The target was a plasmid mobilization protein from Salinibacter ruber.

Target sequence: MAKKDQQLTVRVSEEEKREIERRAGAAGRSVSRYLAEAGLSDDGQMEEEKRAELMEELGDILEELQAIGTNVNQIAYRLNARKPVPPEAVERAAEAVEQASDVVIEAIEEVA

Starting nanobody: EVQLVESGGGLVQAGGSLRLSCVASGIIFKNSIMAWYRQPPGNERDWVATILASVISYADSVKGRFTVSRDNAKNTLYLQMNSLEPEDTATYYCWDLQSDIWGQGTLVTVSS

A model of the two together, with the target as the first chain:
């Protein structure tokens, strides 16, 4: 490894300094090491791909929730008109909500 | 002018397989609540399976042997029937909940 005998100096706001110190501590790094690793990282393109994938997943979840809402409304109209519905239709709609909720929870955990 | 057309019925030996198709026209097929029913000779129409949003439910008598799938690009609902038994002999109908339209049916005969 090359010797670490060069120095960079940056001016930051008080708030920026506090946040950088917090992040370095959370990563188990000195501030100098944290900034050096962050500055040498080529993660901008990976961040964009990750964000695009999340947006697509959220779009799919939204579409699923809208379909469930439409289906619940259709079931309610038929019950109010005393028309047949498939067996266990309310229970199956509840199951669809639970499945969609699990996907949302997983998406939240990915970004937390 | 909703129209549902079932096909794929026929004569099959016990233990065999068949795939039924239901081609829909005149409805918004995406995410519609659709179901398969069957009518054994001399008996009432019995529920077989329902697709509601992303959830598929089955009657206990067919669970594990029958599989429903949907191809939105082809406006087609499928019923894959495996491990067929003579008790599965019936005319099979597809049904669309919103329009309350039935297909004309396709006959499945399972010989022992």
């Amino acid at each position: 490894m090359a010797k670490k005998d060069q120095q960079l100096t940056v001016r930051v706001s008080e708030e920026e300094k506090r946040e950088i110190e917090r992040r370095a501590g959370a990563a188990g790094r000195s501030v100098s090491r944290y900034l050096a690793e962050a500055g040498l990282s080529d993660d901008g393109q990976m961040e964009e791909e990750k964000r695009a994938e999340l947006m697509e997943e959220l779009g799919d979840i939204l579409e699923e929730l809208q379909a469930i809402g439409t289906n619940v409304n259709q079931i309610a109209y038929r019950l109010n008109a005393r028309k047949p519905v498939p067996p266990e239709a309310v229970e199956r709609a509840a199951e669809a909500v639970e499945q969609a909720s699990d996907v949302v929870i997983e998406a939240i955990e990915e970004v937390a | 002018e909703v129209q549902l057309v079932e096909s794929g019925g026929g004569l099959v030996q016990a233990g065999g397989s068949l795939r039924l198709s239901c081609v829909a026209s005149g409805i918004i097929f995406k995410n519609s609540i659709m179901a398969w029913y069957r009518q054994p000779p001399g008996n009432e129409r019995d529920w077989v399976a329902t697709i509601l949003a992303s959830v598929i439910s089955y009657a206990d008598s067919v669970k594990g042997r029958f599989t429903v799938s949907r191809d939105n690009a082809k406006n087609t609902l499928y019923l894959q029937m495996n491990s067929l038994e003579p008790e599965d002999t019936a005319t099979y109908y597809c049904w669309d909940l919103q329009s309350d339209i039935w297909g004309q049916g396709t006959l499945v005969t399972v010989s022992s």

All structures were predicted, and effects on binding were inferred by scoring the modelled interfaces, not measured.

The first mutant was K30R/S54E/S57Y, with each chain numbered sequentially. The binder's K30, in CDR1, had formed a salt bridge with target E63, while in CDR2 S54 hydrogen-bonded to target E64 and S57 lay against target R92. By the score it was far inferior to the starting design. No reliable pose emerged, perhaps partly because E54 brought a negative charge near target E64.

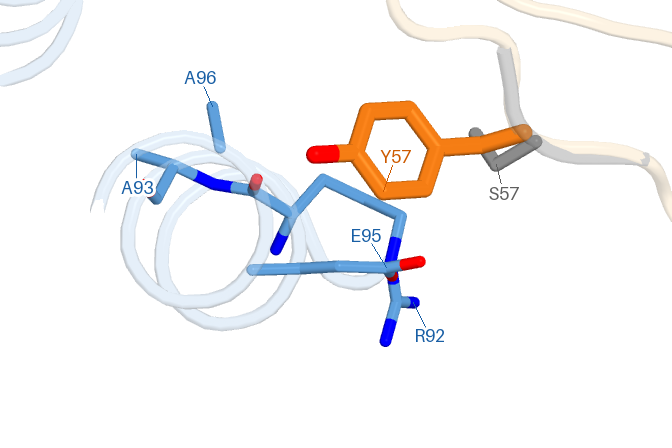
S57Y overlaid on the earlier pose, with the old side chain gray, the new one orange, and target R92, A93, E95 and A96 blue. Only one of the repeated predictions is pictured each time, with dashes for its possible hydrogen bonds; the description keeps to bonds found in a majority of the models.

L52I/L97Y changed a CDR2 leucine touching target N71 and A93, and a CDR3 leucine touching target Q74, R78 and P86. This mutant scored as far inferior. It could not be placed confidently, and either the shifted branching at 52 or the added bulk at 97 might have been responsible.

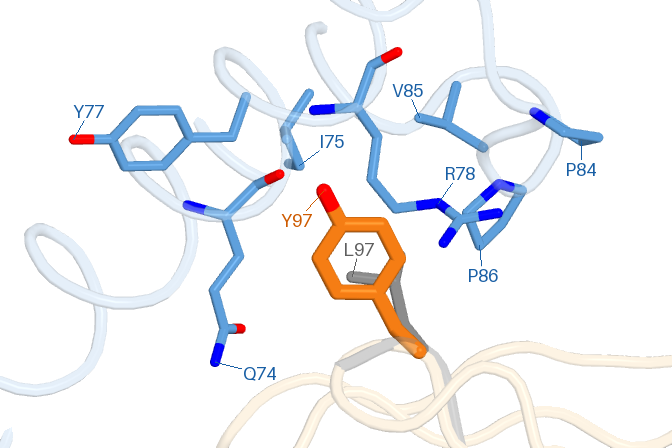
L97Y overlaid on the earlier pose, near target Q74, R78 and P86.

W95A/Q98S shortened two CDR3 residues: W95 had rested on target R78 and P86, and Q98 had hydrogen-bonded to target Q74. The result was far inferior, with no convincing complex. Losing the broad indole surface was a plausible cause, though the swaps were not separated.

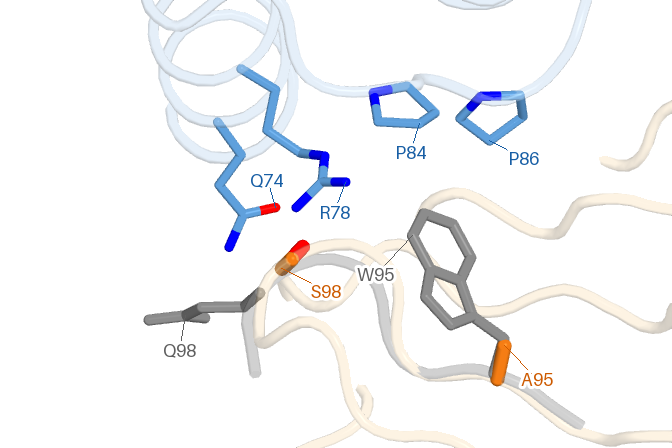
W95A/Q98S overlaid on the earlier pose, beside target Q74, R78, P84 and P86.

S54H replaced the serine whose backbone and side chain both hydrogen-bonded to target E64. The score was essentially unchanged, and the starting design remained the incumbent. Histidine lost the backbone bond but still bonded to that glutamate, apparently an adequate substitute.

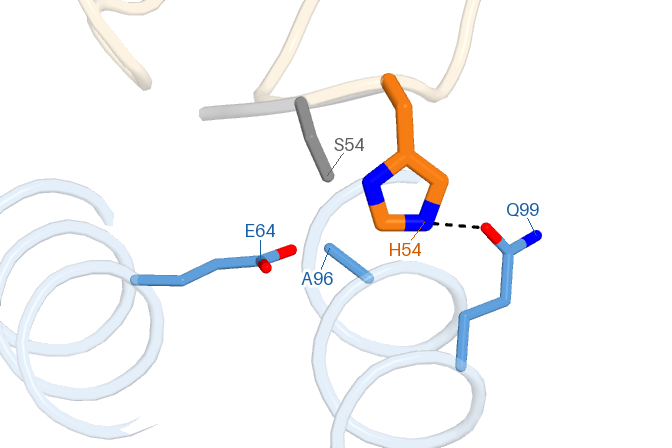
S54H with target E64, A96 and Q99.

In T50F/L97E, both original residues had touched target P86, and L97 had also made a backbone hydrogen bond to target R78. The pair proved far inferior, and its pose was uncertain. Phenylalanine may have crowded the proline, or glutamate may have suited a leucine's packing site poorly despite the nearby arginine.

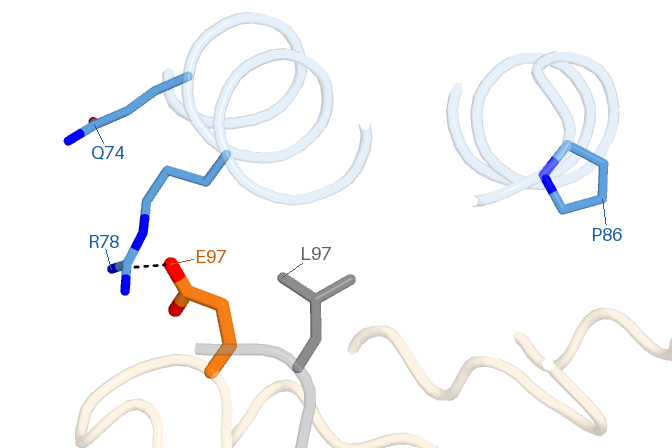
L97E with target Q74, R78 and P86.

I33F/A53Y enlarged CDR1's I33, which sat against target N71 and I75, and CDR2's A53, whose backbone bonded to target N71. This mutant was superior by the score and became the incumbent. F33 additionally reached target P86 and A89, while Y53 spread across target E64, I68, A96, Q99 and A100. Small alanines leave room for rings to lie against a helix, and this packing probably outweighed the lost backbone bonds to target N71.

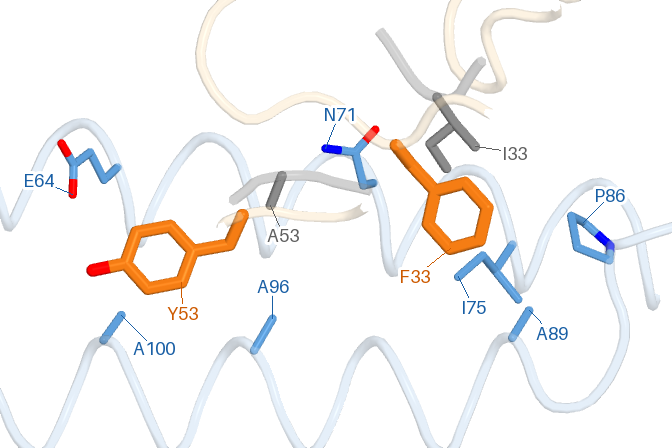
I33F/A53Y with target E64, N71, I75, P86, A89, A96 and A100.

K30Y/F33T removed the lysine, now paired with target E64, and the ring spanning target N71, I75, P86 and A89. The score rated it inferior to the incumbent. Y30 met target E63, E64 and A67, and T33 hydrogen-bonded to target N71, but these gains seemingly could not replace the phenylalanine's nonpolar packing.

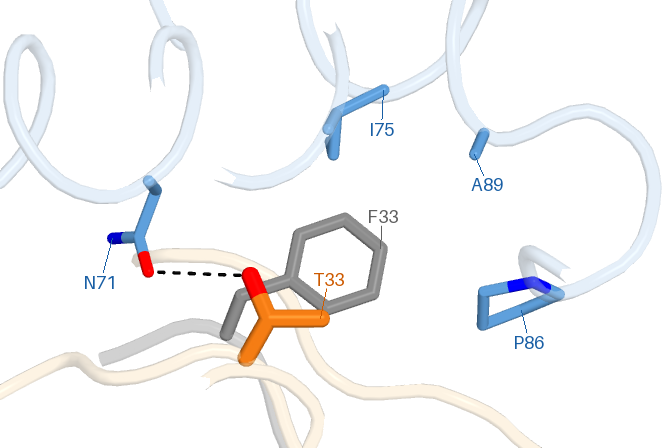
F33T with target N71, I75, P86 and A89.

L52H/L97I/D100R altered L52, against target N71, A93 and A96; L97, against target N71, Q74 and R78; and CDR3's D100, salt-bridged to target R78. It was far inferior and yielded no dependable pose. Facing one arginine with another was a likely liability, as was a polar ring against alanines.

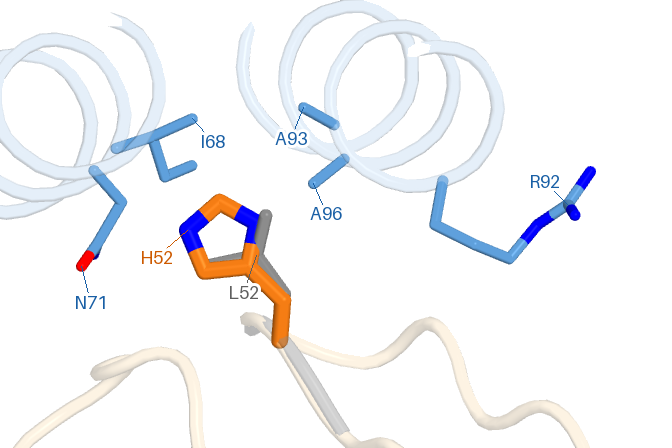
L52H overlaid on the earlier pose, among target N71, A93 and A96.

T50R/D100S exchanged a threonine that only grazed target P86 and the aspartate paired with target R78. By the score, the incumbent was far superior. The mutant's placement was unresolved, but losing the salt bridge while adding a long cation to an arginine-bearing interface could have hurt.

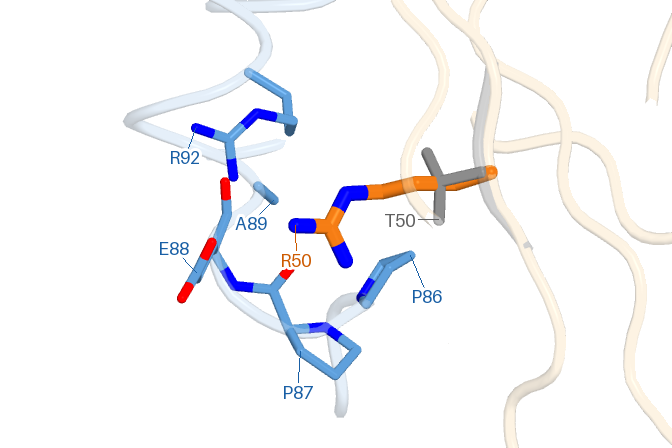
T50R overlaid on the earlier pose, near target P86, E88 and R92.

L52I was then tried alone, at the leucine contacting target N71, A93 and A96. It came out superior and was carried forward. Isoleucine kept those neighbours and added target R92, suggesting that its shape fitted the helix better. This cast suspicion on L97Y in the second mutant, although the background had since changed.

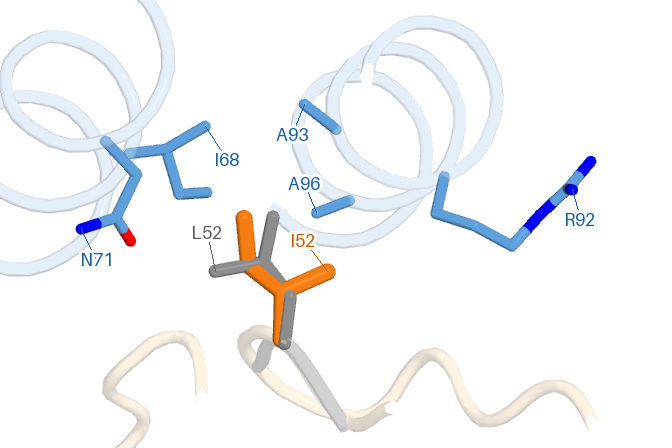
L52I with target N71, R92, A93 and A96.

N31F/V55S/Q98Y involved all three CDRs. N31 had hydrogen-bonded to target E64, V55 had leaned on target R92, E95 and A96, and Q98 had just brushed target T70 and Q74. The combination was inferior by the score. F31 met target E64 and A67, S55 hydrogen-bonded to target R92 and E95, and Y98 settled onto target T70 and Q74. However, binder Y53 lost target I68, so the new ring at 31 may have disturbed nearby packing.

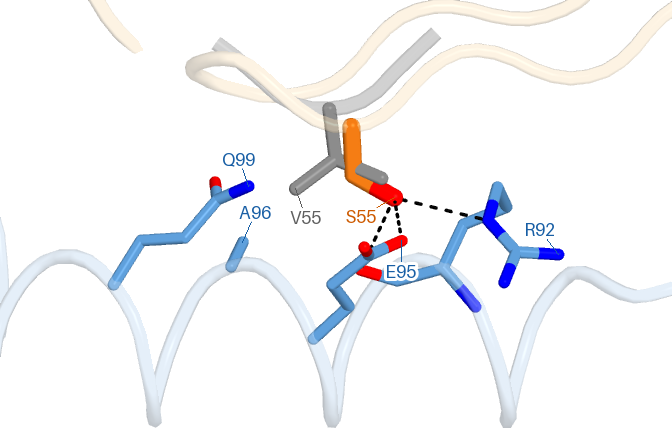
V55S with target R92, E95, A96 and Q99.

N31F/S54L/D100Y replaced, respectively, a hydrogen-bond partner of target E64, a serine skimming target Q99, and the counter-charge to target R78. It was far inferior, and no trustworthy arrangement was found. Trading polar groups for bulky, largely hydrophobic ones may have left target charges unsatisfied.

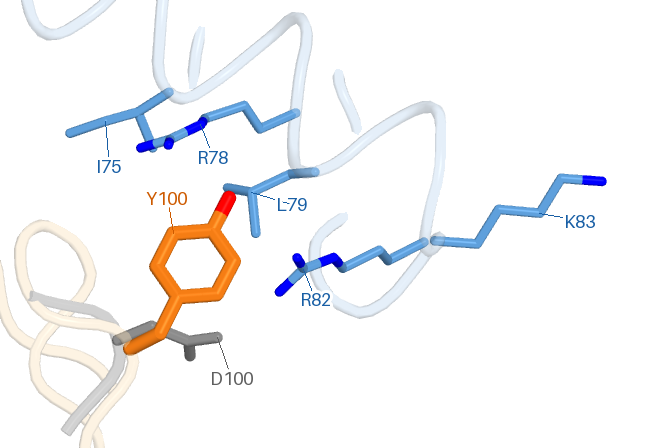
D100Y with target I75, R78, R82 and K83.

I52L/Y53R reverted the isoleucine lying on target N71, R92, A93 and A96, and replaced the tyrosine covering target I61, E64, I68, A96, Q99 and A100. The score marked it far inferior. R53 made a salt bridge to target E64 and a hydrogen bond to target Q99 but gave up most of the ring's packing. That loss probably compounded the reversal at 52.

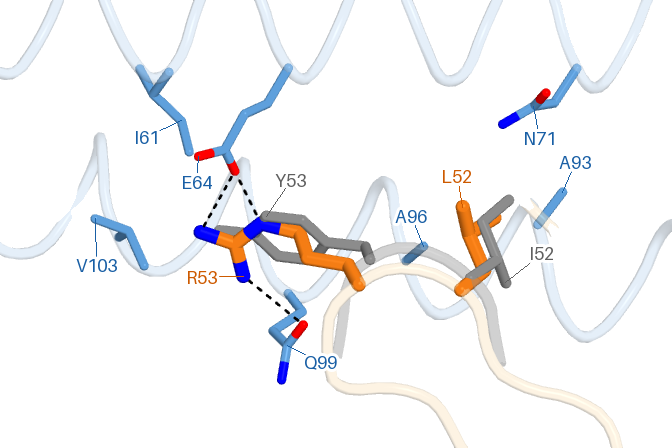
I52L/Y53R with target E64, N71, A93, A96 and Q99.

K30R/V55S/Q98Y changed the lysine bridged to target E64, the valine on target R92, E95 and A96, and the glutamine scarcely reaching target T70 and Q74. Superior by the score, it became the incumbent. R30 hardly touched target E64, but S55 hydrogen-bonded to target R92, E95 and, through its backbone, Q99, while Y98 covered target T70 and Q74. A small hydroxyl plausibly suited those polar neighbours. The earlier mutant sharing V55S/Q98Y carried N31F instead of K30R, so either N31F had hurt or K30R helped in a way its contacts did not explain.

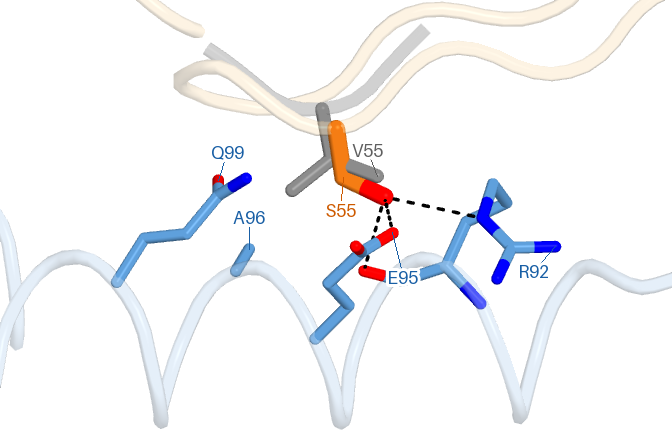
V55S beside target R92, E95, A96 and Q99.

Y53Q changed only the ring lying across target E64, I68, A96, Q99 and A100. That single swap was far inferior to the incumbent. Glutamine retained just target I68 and A96, and binder N31 and F33 lost their respective hydrogen bonds to target E64 and N71. The tyrosine therefore seemed to help seat the neighbouring loop too.

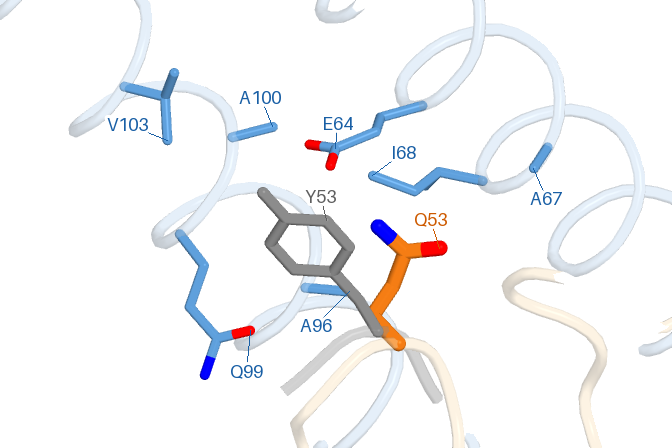
Y53Q with target E64, I68, A96, Q99 and A100.

I56Q/S57G/D100Y altered two CDR2 residues at target R92, I56 touching it lightly and S57 more fully, along with the aspartate bridged to target R78. The mutant was far inferior by the score and lacked a credible pose. The missing charge was again a suspect, though glycine might also have loosened CDR2.

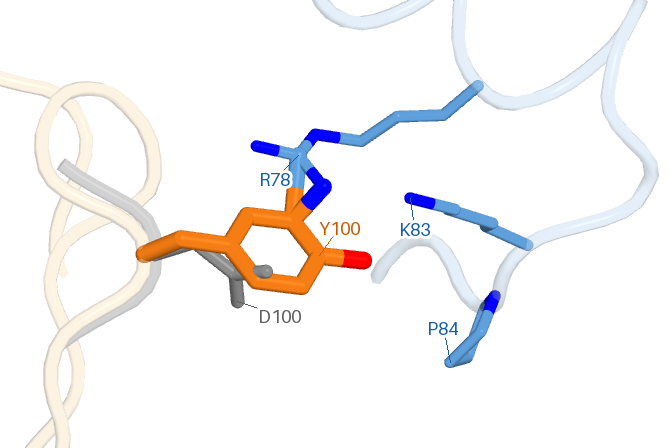
D100Y with target R78, K83 and P84.

The best design overall carried K30R/I33F/L52I/A53Y/V55S/Q98Y. It was far superior to the start by the score, with a moderately confident predicted interface.

Final sequence: EVQLVESGGGLVQAGGSLRLSCVASGIIFRNSFMAWYRQPPGNERDWVATIIYSSISYADSVKGRFTVSRDNAKNTLYLQMNSLEPEDTATYYCWDLYSDIWGQGTLVTVSS

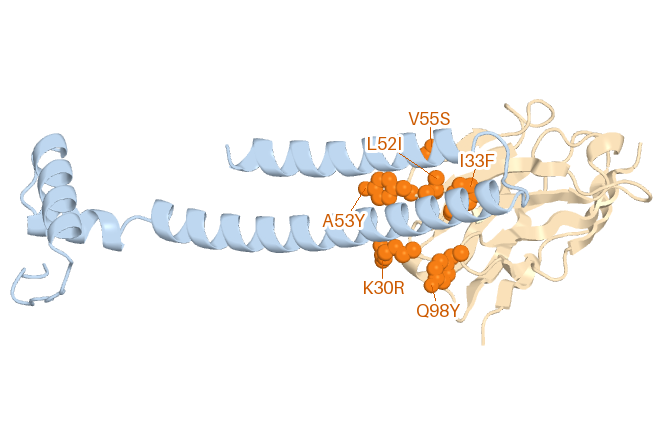
The final complex, with the target pale blue, the binder pale orange, and side chains differing from the start as orange spheres.

Against this target, the predictions favored a binder with aromatic rings at 33 and 53: phenylalanine over target I75, P86 and A89, and tyrosine over target I68, A96 and A100. Single swaps supported Y53 and the branched, hydrophobic I52 beside it. A small hydrogen-bonding serine at 55 and a tyrosine at 98 were favored only together with R30 and a retained N31.

The preferred designs also kept hydrophobic W95 and L97 against the patch around target Q74, R78 and P86, and acidic D100 opposite target R78. Every mutant that altered those binder positions, or enlarged T50, was far inferior, although each carried other swaps. For predicted binding, the changes to avoid were disturbing that part of CDR3 and trading the rings at 33 or 53 for polar, nonaromatic side chains, even ones that offered a new hydrogen bond or salt bridge.